# Antibody recognition of an acidic, lysine-flanked helical site

The target is a maltose/galactoside acetyltransferase domain-containing protein from Cyanophyceae. Its binding site poses a mixed chemical problem. The helices present acids (target E44, D46, E50 and E54) close to greasy side chains (target I33, L39, L47 and I51), while target lysines K36, K61 and K62 lie nearby. A binder must therefore answer negative charge, positive charge and bare hydrocarbon within one small area.

Target sequence: MMEKTEKQKMLAGELYSYEDPELIAENKQAYRILRKYNLTTEEEQDLRYEIITELFGQVGKKVNIVPPFYCDYGKNIYVGENLFINFGCVILDCNTCSYW

The binder is an antibody Fv. H: marks its heavy chain and L: its light chain, each numbered sequentially from its first residue.

Starting binder sequence: VH: QVQLVQSGAEVKKPGASVKVSCKASGYNFDDFKNSWVRQAPGQGIEWMGWIFPRIGITNYAQKVQGRVTMTTDRSTSTAYMDLRSLRSDDTAVYYCARIPLRYYKDDDYKDSMDVWGQGTTVTVSS VL: DVVMTQSPLSLPVTLGQPASISCRSSQSVSESNVNSYLNWFQQRPGQSPRRLIYKVSNRDSGVPDRFSGSGSGTDFTLKISRVEAEDVGFYYCMQRHSLEYTFGGGTKVEIK

Folding the sequences together gives this model.
């Protein structure tokens, strides 16, 4: 018998509990990573890229996201190559988000 | 040549603090993360955290969160690990190691500790 | 909360014979991400650890070709095709996840 987790329900667009321990843990981890990201300057382009590759589900080459940046989880965000995102972007990735 | 040289052995009582130093040479200290791990006698390796010197960003292992502070002195290319409220199970050899950063154009990212210090023995006993 | 489990804990080997060390992660090292972050380290008696393998299967500089790494998902293997006396020591796998690092419990390789 298959039972969907609250994360599986969220990603499927179904009703889910926002207070589920797994979702809370993933959200808290994303916020911890984002806090580090948002302290970087233009001098730390390599560190910015390292953090984004860890945060996102997929990231291509030459992706530049100017802090501050915010998202709920990060792992549901998939980006291609040569993407520029200006400061102040917020992506509420309670479902899969893909950008080219 | 790339080298990490650590401070000497320490003997401490429970409840005290210890501060271990790690002096880097042969590379641009500001461009690498500095990581700390420890190895209790007869045990495996446990990661404690890292610091990125240029802007002081740290990331600590949950097990030592709240008891550890990692700092750097960029003018002397030296990293420090301060562990407080010592317990007997903090007895270990403490190592510093550097971690390369990821490069935009380089798909061959080497995300691991490529250069290690010689280790610093910290003994916590009553 | 990543746990890395190595087997065996102790591996006595005859000189010139192959050796194989397994590492299992409680969390998948994703192949759909940009890179795999599974590494292998060697620690000879009385010495600091030394990196052998990065990104699952890439030998670090100066590592003999008798060392090879493989695996995917949660299961990884370090092989030594012909064990030499200098290979005695401990071997550790390590995974990076969420900018944190977790080592396996280690495998002692010794000559019998």
């Amino acid at each position: 018998m298959m039972e969907k987790t609250e994360k599986q329900k969220m990603l499927a667009g179904e009703l889910y509990s926002y207070e589920d321990p797994e979702l809370i843990a993933e959200n808290k981890q994303a916020y911890r990573i984002l806090r580090k990201y948002n302290l970087t300057t233009e001098e730390e382009q390599d560190l910015r890229y390292e953090i984004i590759t860890e945060l996102f589900g997929q990231v291509g080459k030459k992706v530049n996201i100017v802090p501050p940046f915010y998202c709920d989880y990060g792992k549901n965000i998939y980006v291609g190559e040569n993407l520029f995102i200006n400061f102040g972007c917020v992506i509420l990735d309670c479902n899969t988000c893909s950008y080219w | 040549q790339v080298q990490l040289v650590q401070s000497g052995a320490e003997v401490k009582k429970p409840g005290a603090s210890v501060k271990v130093s790690c002096k880097a040479s042969g590379y641009n200290f500001d461009d690498f993360k500095n990581s700390w791990v420890r190895q209790a006698p007869g045990q495996g390796i446990e990661w404690m955290g890292w610091i990125f010197p240029r802007i002081g960003i740290t990331n600590y292992a949950q097990k030592v969160q709240g008891r550890v502070t990692m700092t750097t002195d960029r003018s002397t290319s030296t990293a420090y690990m301060d562990l407080r409220s010592l317990r007997s199970d903090d007895t270990a050899v403490y190592y510093c190691a550097r971690i390369p950063l990821r490069y935009y154009k380089d798909d061959d990212y080497k995300d691991s500790m490529d250069v290690w210090g010689q280790g610093t023995t910290v003994t916590v006993s009553s | 909360d990543v746990v890395m489990t190595q087997s065996p804990l102790s591996l006595p080997v005859t000189l010139g014979q192959p050796a194989s060390i397994s590492c299992r992660s409680s969390q998948s090292v994703s192949e759909s991400n940009v890179n795999s972050y599974l590494n292998w380290f060697q620690q000879r008696p009385g010495q600091s650890p030394r990196r052998l393998i990065y990104k699952v299967s890439n030998r670090d500089s100066g590592v003999p070709d008798r060392f090879s790494g493989s695996g995917s998902g949660t299961d990884f293997t370090l092989k030594i095709s012909r064990v030499e006396a200098e290979d005695v020591g401990f071997y550790y796998c390590m995974q990076r996840h969420s900018l944190e690092y977790t080592f396996g419990g280690g495998t002692k390789v010794e000559i019998k």

In the starting model, H:K33 and L:R96 form salt bridges with target E50, and L:R96 also pairs with target E54. H:R54 pairs with target E44, and H:D107 with target K61. H:I57 rests against target K36 and L39. All structures here are computed models, and the direction of every binding change is likewise a computational prediction that no measurement has confirmed.

## 1. L:S30N and L:S98M

The first design changes two light-chain loops. L:S30, in CDR-L1, has no steady target contact. L:S98, in CDR-L3, lies against target Q29, and its backbone hydrogen-bonds to target E54.

With L:S30N and L:S98M applied, binding to the target is presumably enhanced, and this design becomes the baseline. L:N30 still makes no steady contact. L:M98 keeps the backbone bond and now covers target E54 as well as Q29, while H:F52 loses its contact with target E44. The longer, nonpolar methionine may help by covering more surface, but the pair does not separate the two contributions.

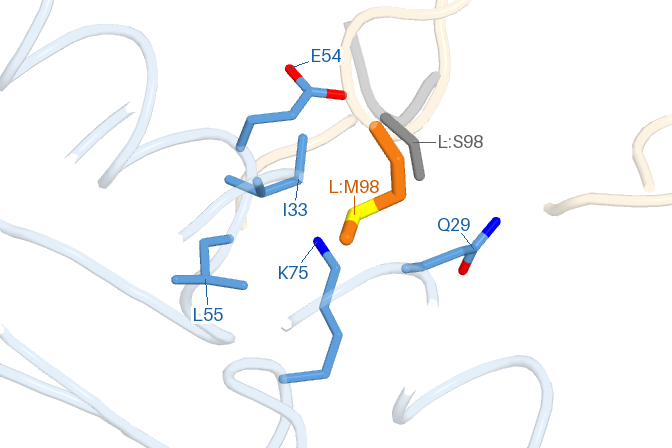
Close-up of L:S98M with target residues Q29, I33, E54, L55 and K75; the old side chain is gray, the new one orange and the target blue. The close-ups each come from a single predicted structure, whose polar contacts are dashed; the description keeps to bonds found in a majority of the models.

## 2. L:S32N

L:S32, in CDR-L1, hydrogen-bonds to the backbone of target G57 and rests on target Q58. This mutation replaces it with a larger polar residue.

For the binder in complex with the target, the L:S32N variant is predicted to be an affinity-neutral change, so the baseline stays as it was. L:N32 loses the bond to G57 and keeps only a slight contact with Q58. The lost contact probably contributes little at this edge of the interface.

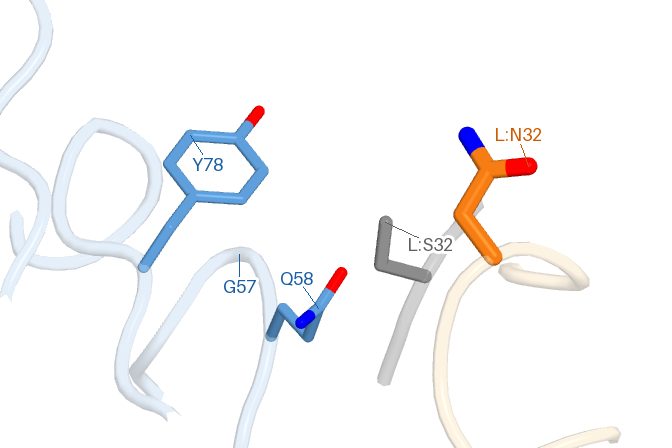
Close-up of L:S32N with target residues G57, Q58 and Y78.

## 3. H:P100Y and L:H97R

H:P100, in CDR-H3, grazes target E50. L:H97, in CDR-L3, lightly touches target Q29 and E54. Both are replaced by longer side chains.

Re: H:P100Y with L:H97R on this binder — it is predicted to bind the target much more loosely, and the baseline is kept. The model gives no reliable placement for the variant, so there are no new contacts to read. An arginine near target E54 looks reasonable on charge alone, so the contacts do not explain the loss, nor do they show which mutation matters more.

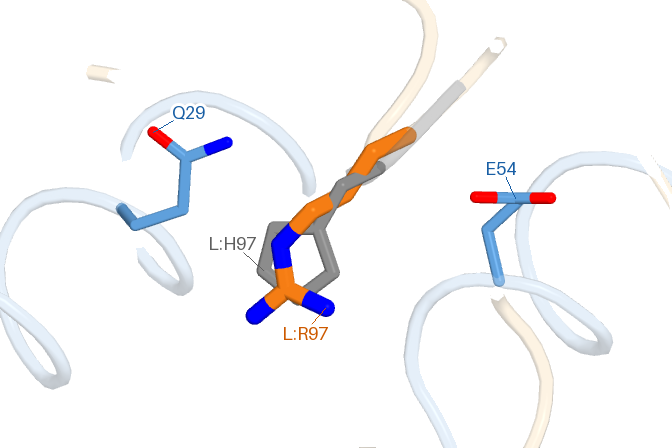
Close-up of L:H97R with target residues Q29 and E54.

## 4. H:K105Y

H:K105 sits in CDR-H3, in the part of the loop near target K62, but makes no steady contact. The mutation exchanges its positive charge for a neutral aromatic ring.

Should H:K105Y be adopted, the target is expected to be held more tightly; the mutation joins the baseline. H:Y105 makes no steady contact either. Elsewhere, the side chain of H:R54 gains a hydrogen bond to the backbone of target E43. A likely reason is relief of repulsion, since a binder lysine is removed from the neighborhood of a target lysine.

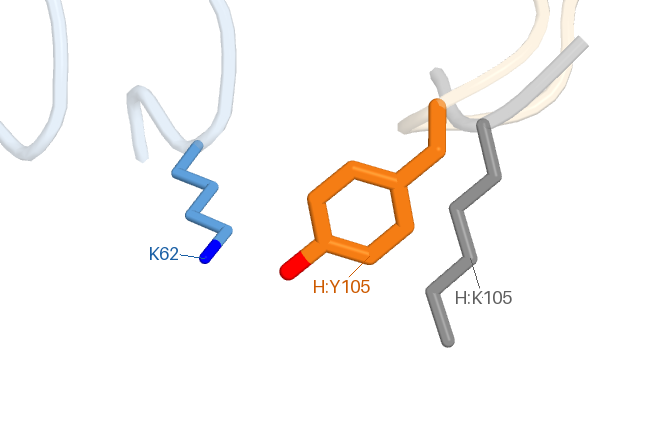
Close-up of H:K105Y with target residue K62.

## 5. H:Y104H and L:L99P

H:Y104, in CDR-H3, lies against target Y49 and K62. L:L99, in CDR-L3, covers target I33 and E54. One mutation shrinks an aromatic residue, and the other puts a rigid proline in place of leucine.

Here's what H:Y104H with L:L99P is predicted to do to this binder: it keeps affinity about unchanged, and the baseline stands. The binder shifts its pose. H:H104 stays on target Y49 and forms a backbone-to-backbone bond with K62, while L:P99 moves to target K75. H:K33 gains a salt bridge with target E54, but H:R54 loses its bond to E43 and H:I55 loses its packing on T40 and E44. The gains and losses may roughly cancel.

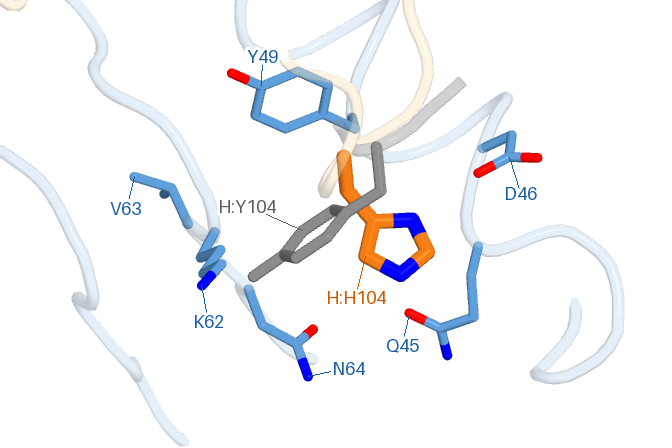
Close-up of H:Y104H with target residues Q45, D46, Y49, K62, V63 and N64.

## 6. H:T58I and H:D107L

H:T58, in CDR-H2, hydrogen-bonds to target K36 through its backbone. H:D107, in CDR-H3, forms a salt bridge with target K61. Both become nonpolar.

With H:T58I and H:D107L applied, binding to the target is presumably reduced, and neither mutation is carried forward. H:I58 only grazes K36, H:L107 has no steady contact, and L:M98 loses its packing on target L55. Leucine cannot replace an acid's charge pairing with lysine, which may account for part of the loss; the share due to H:T58I is unresolved.

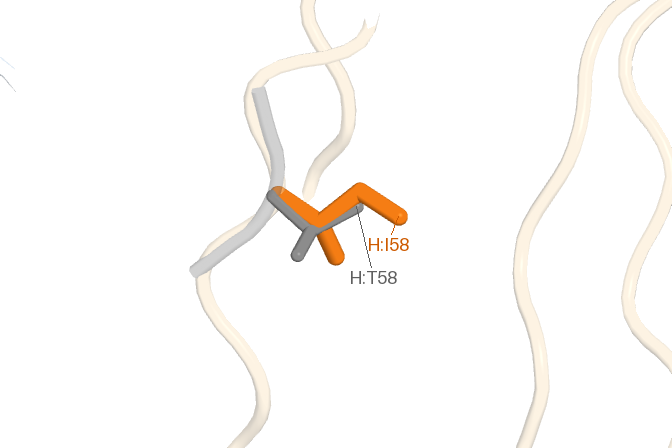
Close-up of H:T58I, with no target residue close enough to be drawn.

## 7. H:I57E and L:M98S

H:I57, in CDR-H2, rests on target K36 and L39. L:M98 covers target Q29, E54 and L55, and its backbone bonds to E54. This design puts an acid at the first position and restores the original serine at the second.

For the binder in complex with the target, the H:I57E and L:M98S variant is predicted to be a strongly affinity-reducing change, and the baseline remains. No dependable pose emerges. A charged group is probably a poor partner for greasy target L39, even with K36 close by, though the two mutations are not separated here.

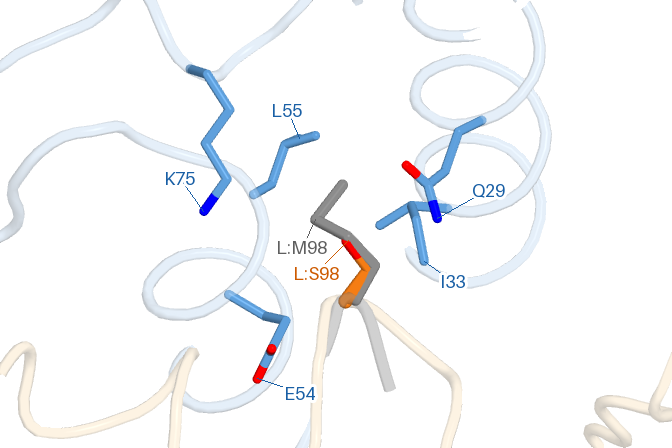
Close-up of L:M98S, with the variant laid onto the earlier design's pose, and target residues Q29, I33, E54, L55 and K75.

## 8. H:I57R and H:Y104F

The same H:I57, on target K36 and L39, now becomes a basic residue. H:Y104, on target Y49 and K62, loses only its hydroxyl group.

Re: H:I57R with H:Y104F on this binder — it is predicted to bind the target far more loosely, so the baseline is unchanged. Again the model offers no trustworthy pose. Arginine brings a positive charge toward target K36 and a polar end toward L39, a plausible cause, but the effect of H:Y104F cannot be told apart.

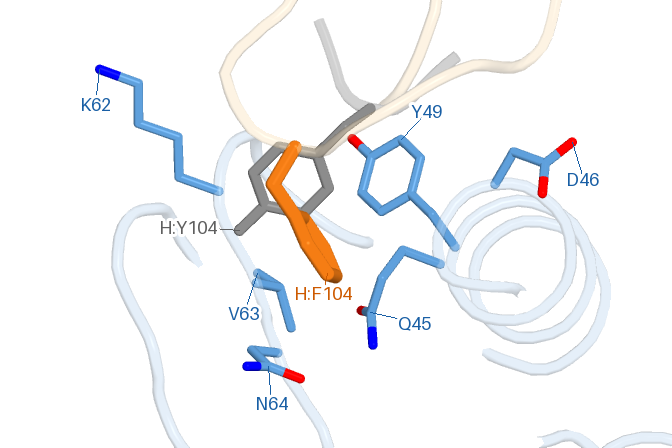
Close-up of H:Y104F with target residues Q45, D46, Y49, K62, V63 and N64.

## 9. H:Y105F

H:Y105, in CDR-H3, has no steady target contact in the baseline. The mutation removes its hydroxyl and keeps the ring.

Should H:Y105F be adopted, the target is expected to be held about equally tightly, and the baseline keeps its tyrosine. H:F105 also makes no steady contact, and L:M98 loses its packing on target L55. The hydroxyl seems to matter little here, in line with its lack of a partner.

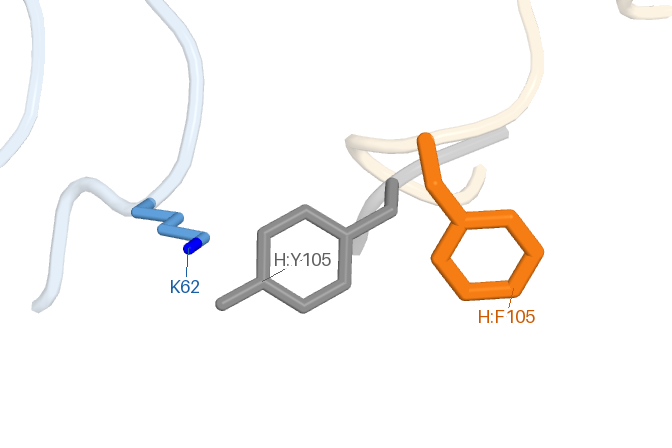
Close-up of H:Y105F with target residue K62.

## 10. H:K33S and L:R96Q

H:K33, in CDR-H1, forms a salt bridge with target E50. L:R96, in CDR-L3, forms salt bridges with both E50 and E54. Both basic residues become neutral and polar.

Here's what H:K33S with L:R96Q is predicted to do to this binder: it lowers affinity greatly, and the baseline stands. The variant has no reliable modelled pose. Removing two positive charges at once from in front of target acids is the likely reason, but the design does not show what either costs alone.

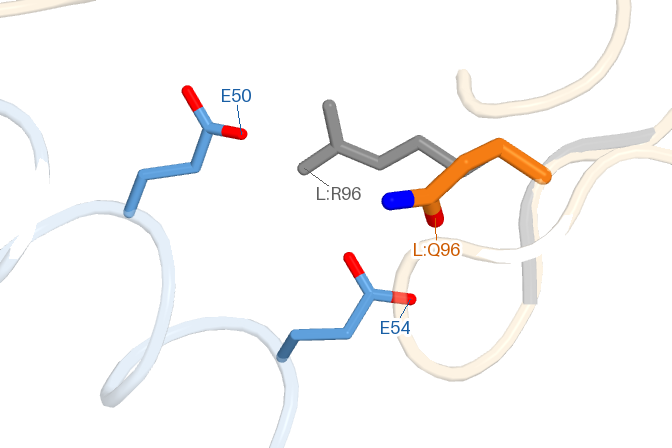
Close-up of L:R96Q, with the variant laid onto the earlier design's pose, and target residues E50 and E54.

## 11. L:M98S

This design tests the serine at L:98 by itself. L:M98 covers target Q29, E54 and L55, with its backbone bonded to E54.

With L:M98S applied, binding to the target is presumably reduced, and methionine stays in the baseline. L:S98 keeps Q29 and the backbone bond but loses the packing on E54 and L55, and L:L99 comes away from target I33. H:L101 gains a contact with target L47, while H:D111 sits near the like-charged E50. The shorter side chain probably leaves too much of the surface uncovered.

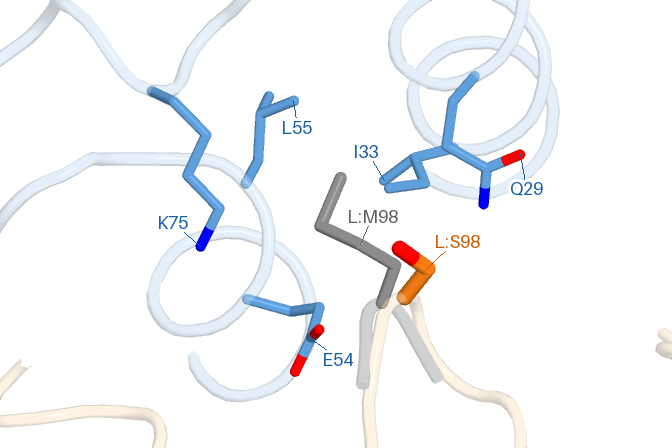
Close-up of L:M98S with target residues Q29, I33, E54, L55 and K75.

## 12. H:Y103H

H:Y103, in CDR-H3, lies against target D46. The mutation substitutes a smaller aromatic ring that can carry positive charge.

For the binder in complex with the target, the H:Y103H variant is predicted to be an affinity-enhancing change, and it enters the baseline. H:H103 stays on D46 and adds a hydrogen bond to it. The backbone of H:Y104 also bonds to D46 and to the backbone of K62, and H:L101 reaches target L47, though L:M98 loses L55. Histidine's polarity beside an acid likely helps.

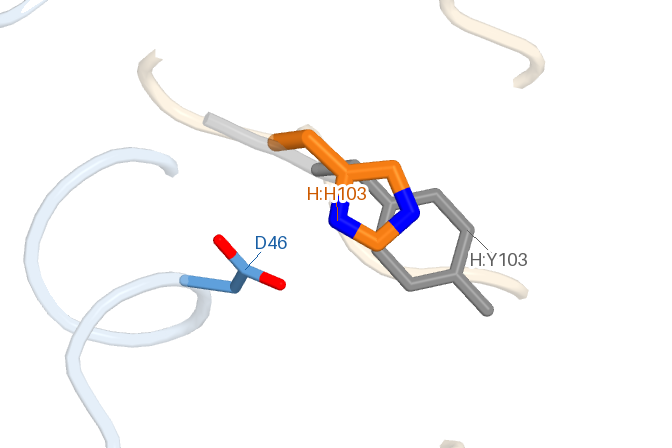
Close-up of H:Y103H with target residue D46.

## 13. H:T58E

H:T58 again offers its backbone hydrogen bond to target K36. Here its small side chain becomes a longer, acidic one.

Re: H:T58E on this binder — it is predicted to bind the target more loosely, so threonine is retained. The backbone bond to K36 survives, and L:M98 even gains packing on target I33. The contacts do not explain the loss.

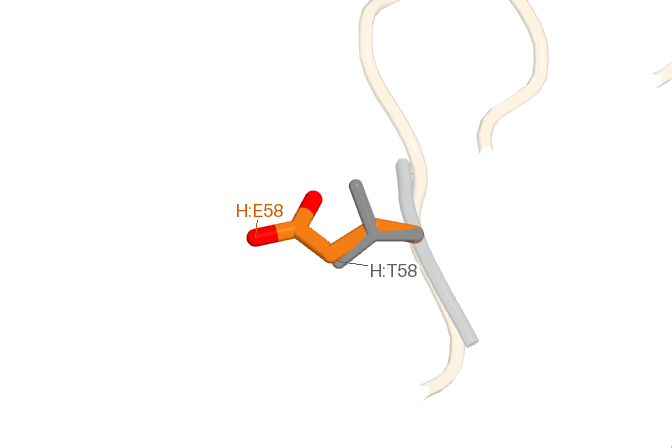
Close-up of H:T58E, with no target residue close enough to be drawn.

## 14. H:Y105D

In the current baseline, H:Y105 does rest on target K62. The mutation replaces its ring with a small acid.

Should H:Y105D be adopted, the target is expected to be held about equally tightly, and the baseline is not changed. H:D105 still touches K62, and L:M98 gains I33. In return, the backbone bond from H:Y104 to target D46 disappears, as does the packing of H:D107 on K61. Opposite charge near K62 may offset the lost ring and contacts.

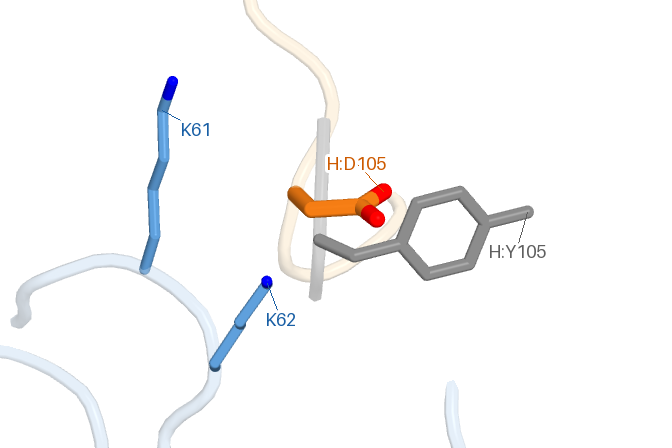
Close-up of H:Y105D with target residues K61 and K62.

## 15. H:I57L and L:R96Y

H:I57 rests on target K36 and L39. L:R96 packs on target E50 and forms salt bridges with E50 and E54. The first mutation keeps a greasy side chain of equal size; the second trades charge for an aromatic ring with a hydroxyl.

Here's what H:I57L with L:R96Y is predicted to do to this binder: it raises affinity, and both mutations enter the baseline. H:L57 keeps K36 and L39. L:Y96 hydrogen-bonds to E50 and packs on E54. H:Y104 adds packing on target D46 and V63, while H:D107 exchanges its K61 salt bridge for a hydrogen bond to Y49, and H:H103 loses its bond to D46. Tyrosine can offer both polar and aromatic contact, a plausible benefit, but the credit cannot be divided.

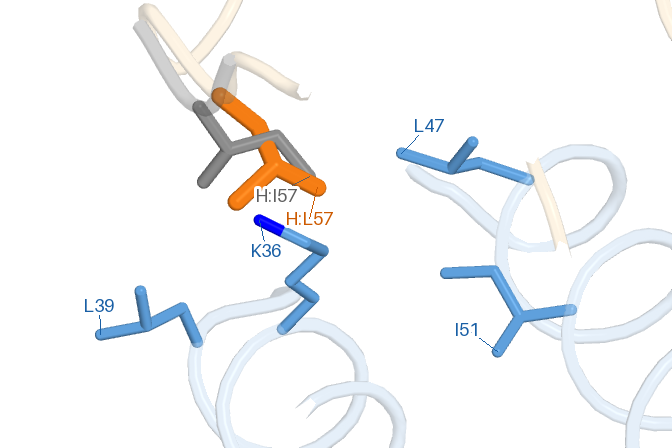
Close-up of H:I57L with target residues K36, L39, L47 and I51.

## The overall best design

The best design is this last baseline, carrying L:S30N, L:S98M, H:K105Y, H:Y103H, H:I57L and L:R96Y. It is predicted to bind far better than the starting binder, and its modelled interface is confident.

Final binder sequence: VH: QVQLVQSGAEVKKPGASVKVSCKASGYNFDDFKNSWVRQAPGQGIEWMGWIFPRIGLTNYAQKVQGRVTMTTDRSTSTAYMDLRSLRSDDTAVYYCARIPLRHYYDDDYKDSMDVWGQGTTVTVSS VL: DVVMTQSPLSLPVTLGQPASISCRSSQSVNESNVNSYLNWFQQRPGQSPRRLIYKVSNRDSGVPDRFSGSGSGTDFTLKISRVEAEDVGFYYCMQYHMLEYTFGGGTKVEIK

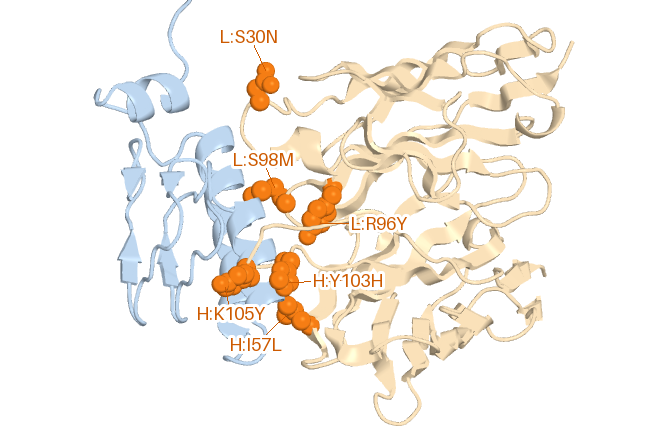
The whole final complex, with the target in pale blue, the binder in pale orange and the side chains that differ from the start as orange spheres.

## What this target wants from a binder

The predictions favor a greasy side chain at H:57, where isoleucine and leucine both sit on target K36 and L39. Both designs with a charge there fare far worse, although each carries a second mutation. At L:98 they favor a long, nonpolar methionine over serine, a preference supported by the single mutation.

Toward the target acids, the predictions favor H:K33 and H:R54 as basic partners, with histidine at H:103 near D46. L:96 need not be basic: tyrosine does well alongside H:I57L, whereas glutamine appears only in a poor design that also loses H:K33. Near target K62, lysine at H:105 is best avoided; tyrosine, phenylalanine and aspartate are predicted to perform alike.

H:Y104 makes many contacts in the final model, but its own importance is unproven, because each of its mutations came with another. Threonine is the safer choice at H:58, and H:D107 is worth keeping for its polar contacts, though it was changed only together with H:58. The paired change at H:P100 and L:H97 is also best avoided, while L:32 tolerates asparagine.